Biochemist: The starting design is an antibody Fv against an exo-alpha-sialidase from Bacteroidales.

The target sequence is: MPTMVSSGRELICISQKDAHHLDYSTNDGRTWTPRYANSSYGTFLDLLYYGQELLAITSKGLYYSTNDGRTWTPRFTGTTYGDFLTLVNGGKELLAQTSKGLYYSTNEGRTWIKRP

The starting Fv is: VH: QVQLVQSGAEVKKPGSSVKVSCKASGGNFRKYAIGWVRQAPGQGLEWMGVIITVFRSADYPQRFQGRVTITADESTATAYMELRSLRSDDTAVYYCARENLSSSRGSNKFYWGQGTLVTVSS VL: DIQMTQSPSSLSASVGDRVTITCRASDMIGNYLNWYQHKPGEAPKLLIYSARRLETGVPSRFSGSGSGTDFTLTINNLQPEDFATYYCQQFYDLLSSFGGGTKVEIK

In silico complex, binder last:
Amino acid sequence: MPTMVSSGRELICISQKDAHHLDYSTNDGRTWTPRYANSSYGTFLDLLYYGQELLAITSKGLYYSTNDGRTWTPRFTGTTYGDFLTLVNGGKELLAQTSKGLYYSTNEGRTWIKRP
Amino acid sequence: QVQLVQSGAEVKKPGSSVKVSCKASGGNFRKYAIGWVRQAPGQGLEWMGVIITVFRSADYPQRFQGRVTITADESTATAYMELRSLRSDDTAVYYCARENLSSSRGSNKFYWGQGTLVTVSS
Amino acid sequence: DIQMTQSPSSLSASVGDRVTITCRASDMIGNYLNWYQHKPGEAPKLLIYSARRLETGVPSRFSGSGSGTDFTLTINNLQPEDFATYYCQQFYDLLSSFGGGTKVEIK
């Protein structure tokens, strides 16, 4: 199953056909329509709704969208924390598994602290 | 949809340990948080700890530090809670509870196992 | 640790009554609050999630309100099956905590 998230009205997934793309569904995944069909941000690896934003790990870094994946803005694209692998919603903290270990953020992924 | 099935009731002696299992079927086990909760007779609900399954990272309230170990096995989609140095006041029903951390807007529900009675007596 | 102060600890009411139960958090928890009904011999049953959202299959006589630190569970038109203990739960931290519970007894 592809990585999939819900906006409440829609399911949004990383396209099974091309991981540079996102698709959405308004009928519980029965049919899918392109949401993002560009290659500007590399391949999508993970998606997560956190607070008011849709976050994505891509091959080019951590990005966010305020319009359900239609457009994307860099959140963090450096190498300080290693490669981001998985995002989970920790409630008051955003949590990430990276190639360098487990990290948390209290500011929506702008900066990260390594867990001991 | 998601079912949490716990291991059966146990009778233990003081000073021993108990390990309760919680098998989660359905969903994406990798992005779960599995918490453990107990209720002793006449008492309220009490959190014992939590694990983020993909990270295998567990956290515990101070009163359980050093006595509780929570683990997860992704290959069997099973979480475990081990309570050591059992005392008679550890007699309780133990529940596992699951939160999905893959997140969708506004949907932070918990799903519960059926409970496991642990009786500590000589 | 975030402490949840729940009141009252118990109450008695008649069928048809409106009852209210409150929880106060020691820190801002936004809408990261659930309400549960708990009967002896059963797992806790989710009633309200995200402070105000009614769980599927739960009667509309249950409602939740509040945000931040102060939260209320309301039961309108109390029914015999509503005799139970009710708990609030914060999950703003992954390491969660419960209120002390409110035992609702029918006169």
């Amino acid at each position: 199953m592809p990585t999939m998230v819900s906006s409440g009205r829609e399911l949004i997934c990383i396209s099974q056909k091309d991981a540079h793309h996102l698709d959405y569904s308004t009928n519980d995944g029965r049919t899918w329509t392109p949401r993002y069909a560009n290659s500007s941000y590399g391949t999508f690896l993970d998606l997560l709704y956190y607070g008011q934003e849709l976050l994505a790990i891509t091959s080019k870094g951590l990005y966010y969208s305020t319009n359900d994946g239609r457009t994307w803005t860099p959140r963090f694209t450096g190498t300080t924390y290693g490669d981001f692998l998985t995002l989970v919603n920790g409630g008051k903290e955003l949590l990430a598994q990276t190639s360098k270990g487990l990290y948390y953020s209290t500011n929506e992924g702008r900066t990260w602290i390594k867990r001991p | 949809q998601v079912q949490l099935v716990q291991s059966g009731a146990e009778v233990k002696k003081p000073g021993s340990s108990v390990k309760v299992s919680c098998k989660a079927s359905g969903g994406n086990f990798r992005k779960y948080a599995i918490g453990w909760v107990r209720q002793a007779p006449g008492q309220g609900l009490e959190w014992m700890g939590v694990i983020i399954t993909v990270f295998r990272s567990a956290d515990y309230p101070q009163r359980f530090q050093g006595r509780v170990t929570i683990t997860a096995d992704e290959s069997t989609a099973t979480a475990y809670m081990e309570l050591r140095s059992l005392r008679s006041d550890d007699t309780a029903v133990y529940y596992c509870a699951r939160e999905n951390l893959s997140s969708s807007r506004g949907s932070n529900k918990f799903y519960w196992g059926q409970g496991t009675l642990v009786t500590v007596s000589s | 640790d975030i402490q949840m102060t729940q009141s009252p600890s118990s109450l008695s009411a008649s069928v048809g009554d409106r009852v209210t139960i409150t929880c106060r958090a020691s820190d801002m928890i936004g809408n990261y609050l659930n309400w549960y009904q708990h009967k002896p011999g059963e797992a806790p049953k989710l009633l309200i999630y995200s402070a105000r959202r009614l769980e599927t299959g739960v009667p509309s006589r249950f409602s939740g309100s509040g945000s931040g630190t102060d939260f209320t569970l309301t039961i309108n038109n109390l029914q015999p099956e509503d005799f139970a203990t009710y708990y609030c739960q914060q999950f703003y931290d992954l390491l969660s905590s419960f209120g002390g519970g409110t035992k609702v007894e029918i006169k």

How does it sit on the target?

Structural biologist: Every structure here is modeled, so read each effect on binding as a prediction, not a measurement. Numbering is sequential along each chain.

Heavy-chain Phe55 in CDR-H2 lies on a largely hydrophobic patch formed by target Val88, Leu95, Ala96, Gln97 and Leu102. Heavy-chain Lys31 in CDR-H1 forms a salt bridge with target Asp46. CDR-H3 stretches from target Val88 and Asn89 to Ser6, Tyr49 and Asp68, which pairs with heavy-chain Arg105. Light-chain CDR-L3 meets the target loop from Gly90 to Lys92.

Biochemist: What is the expected affinity change for the heavy-chain F55Y mutant?

Structural biologist: A decrease. Tyrosine keeps target Leu95 and Leu102 but loses the packing against Val88, Ala96 and Gln97. Its hydroxyl probably fits poorly on this patch, and a new hydrogen bond from heavy-chain Arg30 to target Gln97 does not compensate.

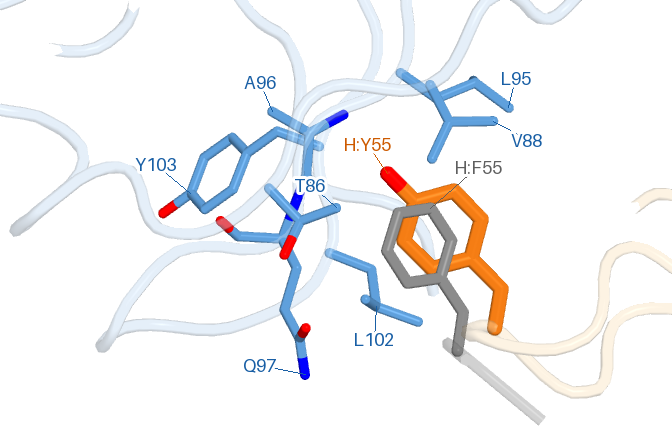
Heavy-chain F55Y is shown with the old side chain gray, the new one orange, and target residues including Val88, Leu95, Gln97 and Leu102 blue. The close-ups each come from a single predicted structure, whose polar contacts are dashed; the description keeps to bonds found in a majority of the models.

Biochemist: Does heavy-chain R30Q+F55L+L101W show enhanced affinity over the parent sequence?

Structural biologist: No, predicted affinity is greatly diminished. In the parent sequence, heavy-chain Arg30 grazes target Thr86 and Gln97, while heavy-chain Phe55 and Leu101 both rest on target Val88. The mutant cannot be placed reliably. Reshaping those hydrophobic side chains may spoil the fit, but no single mutation can be blamed.

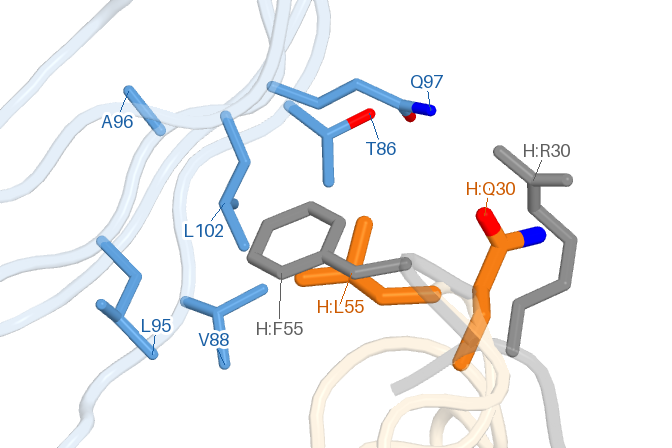
Heavy-chain F55L and R30Q are shown with target Thr86, Val88, Leu95, Gln97 and Leu102.

Biochemist: Does light-chain D93F lose affinity for the target?

Structural biologist: Yes, a large loss is predicted. The aspartate lies against target Lys92 and forms a salt bridge with it. Phenylalanine cannot pair with that charge, and it meets target Asn89 and Gly91 instead, with the antibody sitting differently.

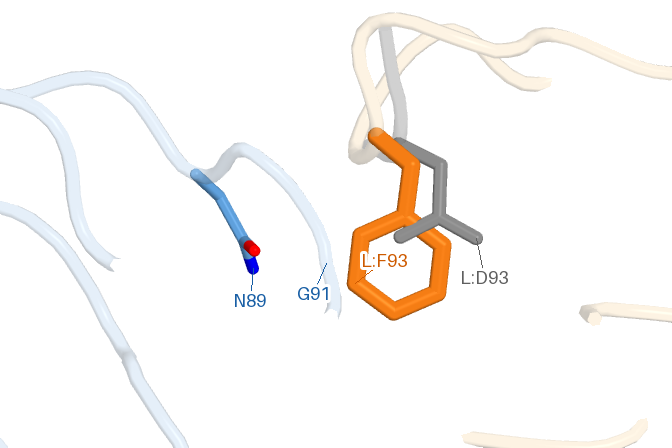
Light-chain D93F is shown with target Asn89 and Gly91, the old binder overlaid on the new pose.

Biochemist: What change is expected for heavy-chain K31H?

Structural biologist: A large decrease in affinity. Lysine pairs with target Asp46 and hydrogen-bonds to the backbone of target Leu87, whereas the mutant has no dependable pose. Histidine is shorter and mostly neutral, so it probably lacks the reach and charge for this site.

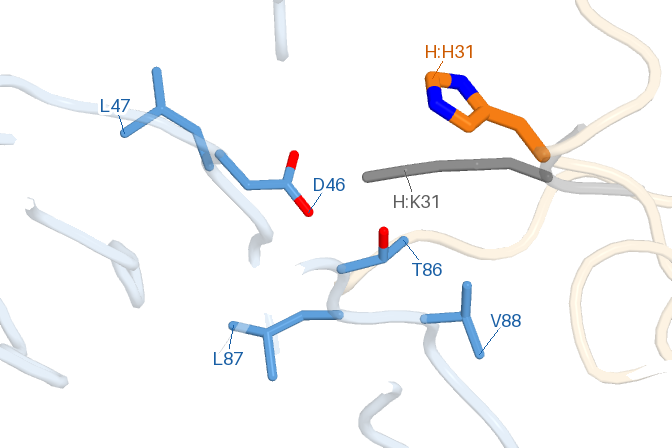
Heavy-chain K31H is overlaid on the earlier pose, beside target Asp46, Leu47 and Leu87.

Biochemist: Does light-chain Y92F enhance affinity over the parent sequence?

Structural biologist: No, modeled affinity is diminished. The ring still lies against target Lys92, but the hydrogen bond between their backbones disappears. The deleted hydroxyl is not part of that bond, so the effect is presumably indirect, perhaps a shift of the loop.

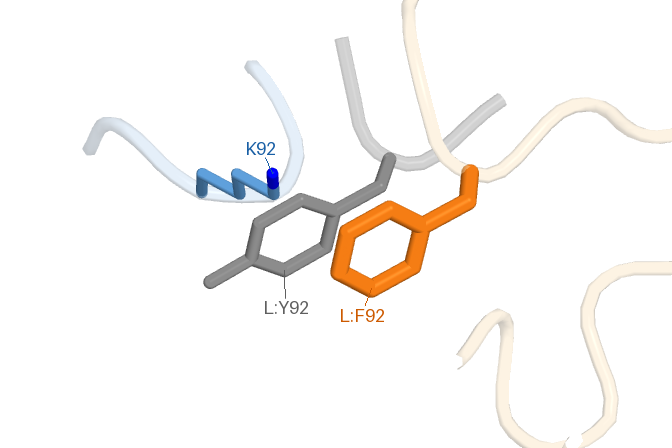
Light-chain Y92F is shown with target Lys92.

Biochemist: Does light-chain D93N lose affinity?

Structural biologist: Yes, predicted affinity falls. Asparagine is about the size of aspartate but neutral, and it keeps neither the salt bridge nor the packing with target Lys92. Together with D93F, this suggests that the negative charge is what matters.

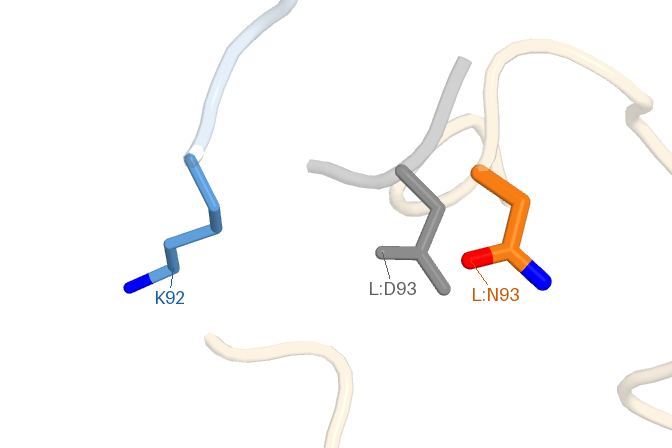
Light-chain D93N is shown with target Lys92.

Biochemist: How is affinity expected to change with heavy-chain F55V?

Structural biologist: A decrease is predicted. Of the patch that phenylalanine covers, valine reaches only target Leu102, although heavy-chain Ser104 gains a backbone hydrogen bond with target Ser6. Valine seems too small for this surface, as tyrosine seems too polar.

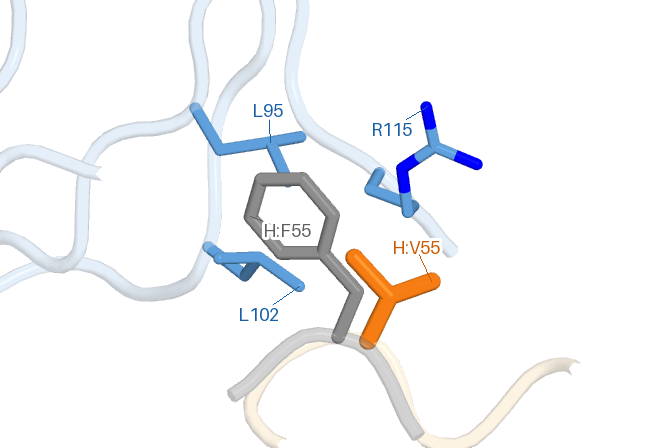
Heavy-chain F55V is shown with target Leu95, Leu102 and Arg115, the old binder overlaid on the new pose.

Biochemist: Does heavy-chain N108Y with light-chain Y32M+L94W improve on the parent sequence?

Structural biologist: No, computed affinity is sharply diminished. Beforehand, heavy-chain Asn108 and light-chain Tyr32 only brush the target around Asn89, and light-chain Leu94 rests on target Gly90. No trustworthy arrangement emerges for the mutant. The larger rings may crowd this loop, but the mutations' effects cannot be separated.

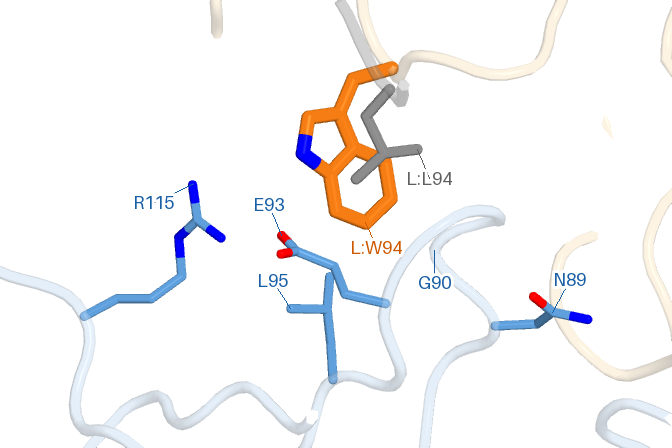
Light-chain L94W is shown with target Asn89, Gly90, Glu93 and Leu95.

Biochemist: Does heavy-chain S57F lose affinity for the target?

Structural biologist: No, it is predicted to gain affinity. Serine hardly reaches target Leu102, while phenylalanine lies against both Leu102 and Arg115. Heavy-chain Val54 and Phe55 also settle against target Thr86. The ring probably extends the hydrophobic contact of CDR-H2, and this mutant becomes the parent sequence.

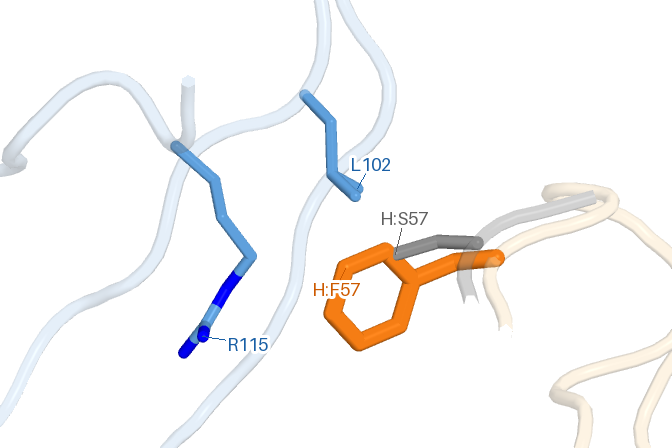
Heavy-chain S57F is shown with target Leu102 and Arg115.

Biochemist: What is the expected affinity change for heavy-chain E99R+S103N+S104R?

Structural biologist: An increase. Heavy-chain Ser104 simply rests against target Ser6 and Ser7, whereas arginine there forms a backbone hydrogen bond with Ser6, lies along Ser7 and Tyr49, and makes a salt bridge with target Asp68. Heavy-chain position 103 trades its hydrogen bond to target Asn89 for one to the Ser6 backbone. Heavy-chain Arg99 skims target Asn89 through Gly91, where glutamate has no lasting contact.

Heavy-chain Ser102 also gains a backbone bond with target Tyr49, though packing is lost between heavy-chain Lys31 and target Val88, and between light-chain Leu94 and target Gly90. CDR-H3 seems better seated overall, and all three mutations enter the parent sequence.

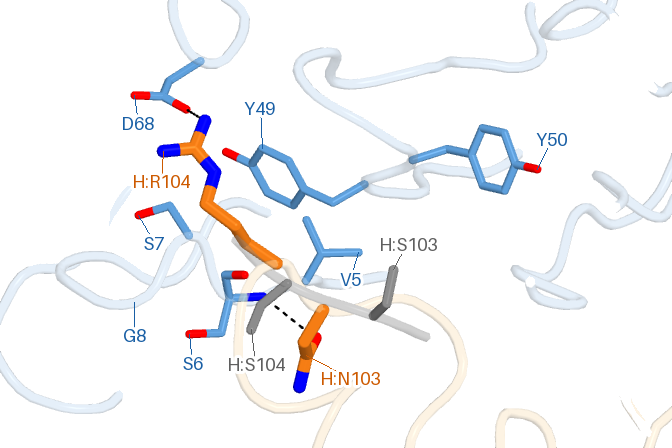
Heavy-chain S104R and S103N are shown with target Ser6, Ser7, Tyr49 and Asp68.

Biochemist: Does heavy-chain G106D with light-chain R53T+D93S show enhanced affinity over that parent sequence?

Structural biologist: No, predicted affinity is diminished. The first two positions make no stable contact before or after. Light-chain Ser93 gives up the salt bridge to target Lys92 and only grazes Gly90. Heavy-chain Ser102 and Asn103 lose their hydrogen bonds to the target, although heavy-chain Lys31 and light-chain Leu94 regain packing. The missing salt bridge is a plausible cause, but it is not isolated here.

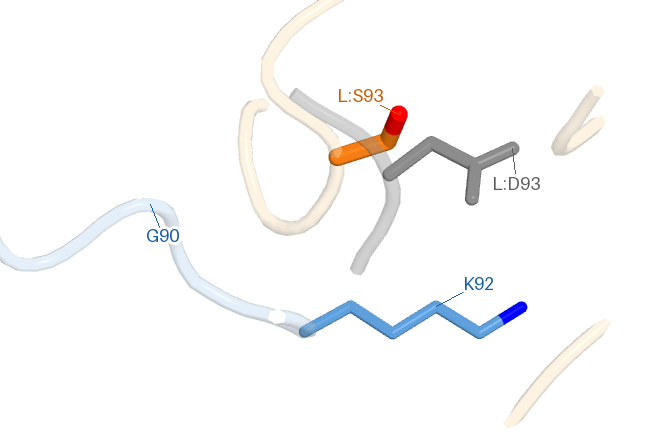
Light-chain D93S is shown with target Gly90 and Lys92.

Biochemist: Does heavy-chain L101A lose affinity?

Structural biologist: Yes, the modeled loss is large. Leucine covers target Val88 and makes a backbone hydrogen bond with Asn89, while alanine only skims target Leu48 and Asn89. Heavy-chain Asn103 and Arg104 also lose their bonds to target Ser6, suggesting that the leucine anchors this whole stretch of CDR-H3.

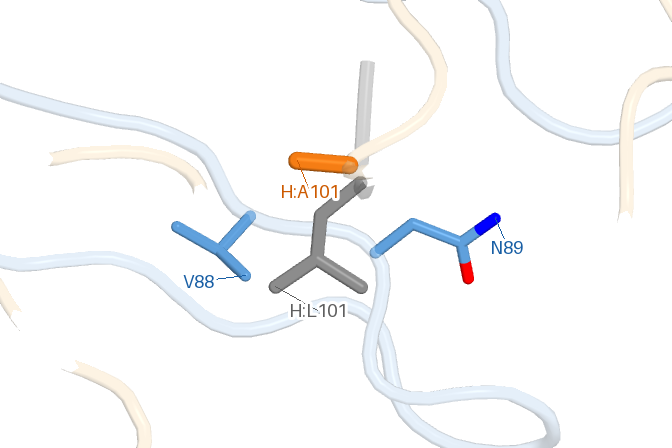
Heavy-chain L101A is shown with target Val88 and Asn89.

Biochemist: What is expected for heavy-chain R104S+R105I with light-chain R53N?

Structural biologist: A decrease in predicted affinity. Heavy-chain Ser104 keeps contact with target Ser6, Ser7 and Tyr49, but the salt bridge to Asp68 is gone. Heavy-chain Arg105 no longer engages the target steadily in the parent sequence, and neither does its replacement or either residue at light-chain position 53. The lost charge pair is therefore the likeliest explanation, though the mutations come together.

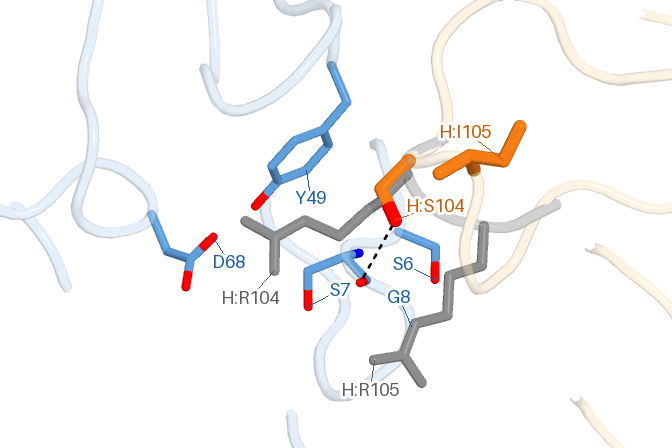
Heavy-chain R104S and R105I are shown with target Ser6, Ser7, Tyr49 and Asp68.

Biochemist: Does heavy-chain I34V enhance affinity over the parent sequence?

Structural biologist: Yes, computed affinity is enhanced. Neither side chain holds a contact with the target, so direct interactions do not explain it. Nearby, heavy-chain Arg30 gains a hydrogen bond to target Thr86, and heavy-chain Lys31 again meets target Val88. The smaller residue may let CDR-H1 settle differently. The parent sequence now includes I34V.

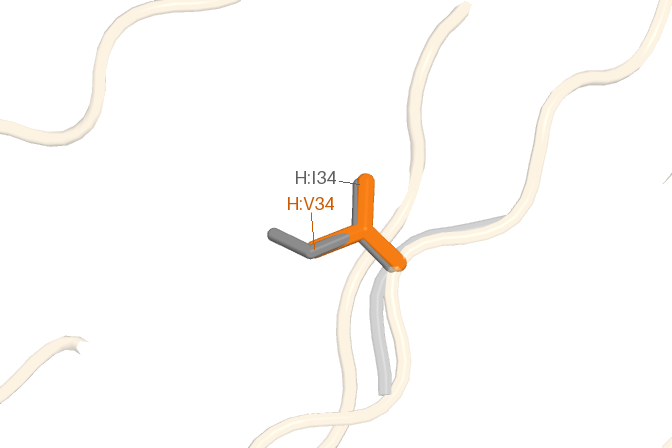
Heavy-chain I34V is shown, with no target residue close enough to draw.

Biochemist: Does heavy-chain N103S lose affinity?

Structural biologist: Yes, a loss is predicted. Restoring serine removes the hydrogen bond and packing with target Ser6, leaving a faint touch on Asn89. The backbone bonds from heavy-chain Ser102 to target Tyr49 and from heavy-chain Arg104 to target Ser6 go too. This reversion isolates a contribution from asparagine, which probably holds its neighbors in register.

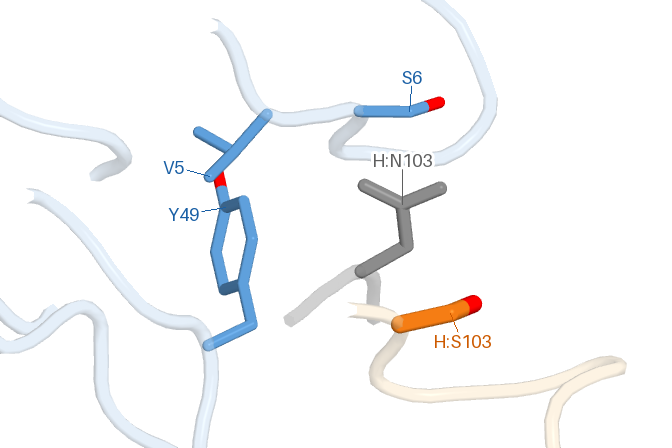
Heavy-chain N103S is shown with target Val5, Ser6 and Tyr49.

Biochemist: Which design comes out best overall?

Structural biologist: The one carrying heavy-chain I34V+S57F+E99R+S103N+S104R. It is predicted to bind far better than the start, and its interface is modeled with confidence.

Its sequence is: VH: QVQLVQSGAEVKKPGSSVKVSCKASGGNFRKYAVGWVRQAPGQGLEWMGVIITVFRFADYPQRFQGRVTITADESTATAYMELRSLRSDDTAVYYCARRNLSNRRGSNKFYWGQGTLVTVSS VL: DIQMTQSPSSLSASVGDRVTITCRASDMIGNYLNWYQHKPGEAPKLLIYSARRLETGVPSRFSGSGSGTDFTLTINNLQPEDFATYYCQQFYDLLSSFGGGTKVEIK

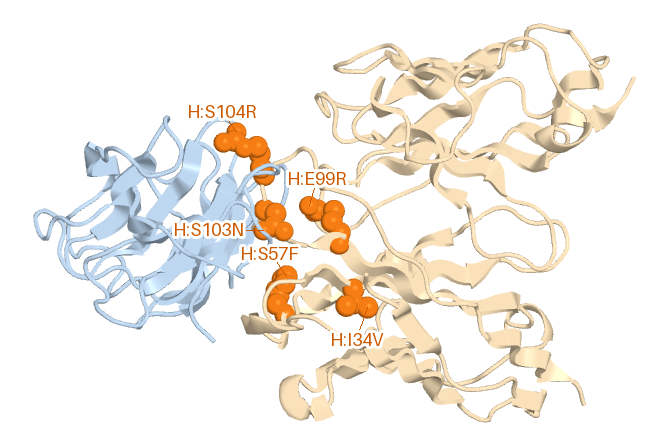
The final complex is shown with the target pale blue, the binder pale orange, and side chains that differ from the start as orange spheres.

Biochemist: So what does this target want from a binder?

Structural biologist: The predictions favor a hydrophobic center flanked by charge pairs. In the center, they prefer phenylalanines at heavy-chain 55 and 57, over the target surface around Val88, Leu95 and Leu102, and leucine at heavy-chain 101 against target Val88. Around it, they favor heavy-chain Lys31 for target Asp46, heavy-chain Arg104 for target Asp68, and light-chain Asp93 for target Lys92. Heavy-chain Asn103 and light-chain Tyr92 appear to support backbone hydrogen bonds, while heavy-chain Val34 seems to help indirectly.

They disfavor shrinking the hydrophobic anchors, adding a hydroxyl at heavy-chain 55, or neutralizing those salt bridges. Combinations that put tryptophan at heavy-chain 101 or light-chain 94 also fare badly, though tryptophan itself is not singled out.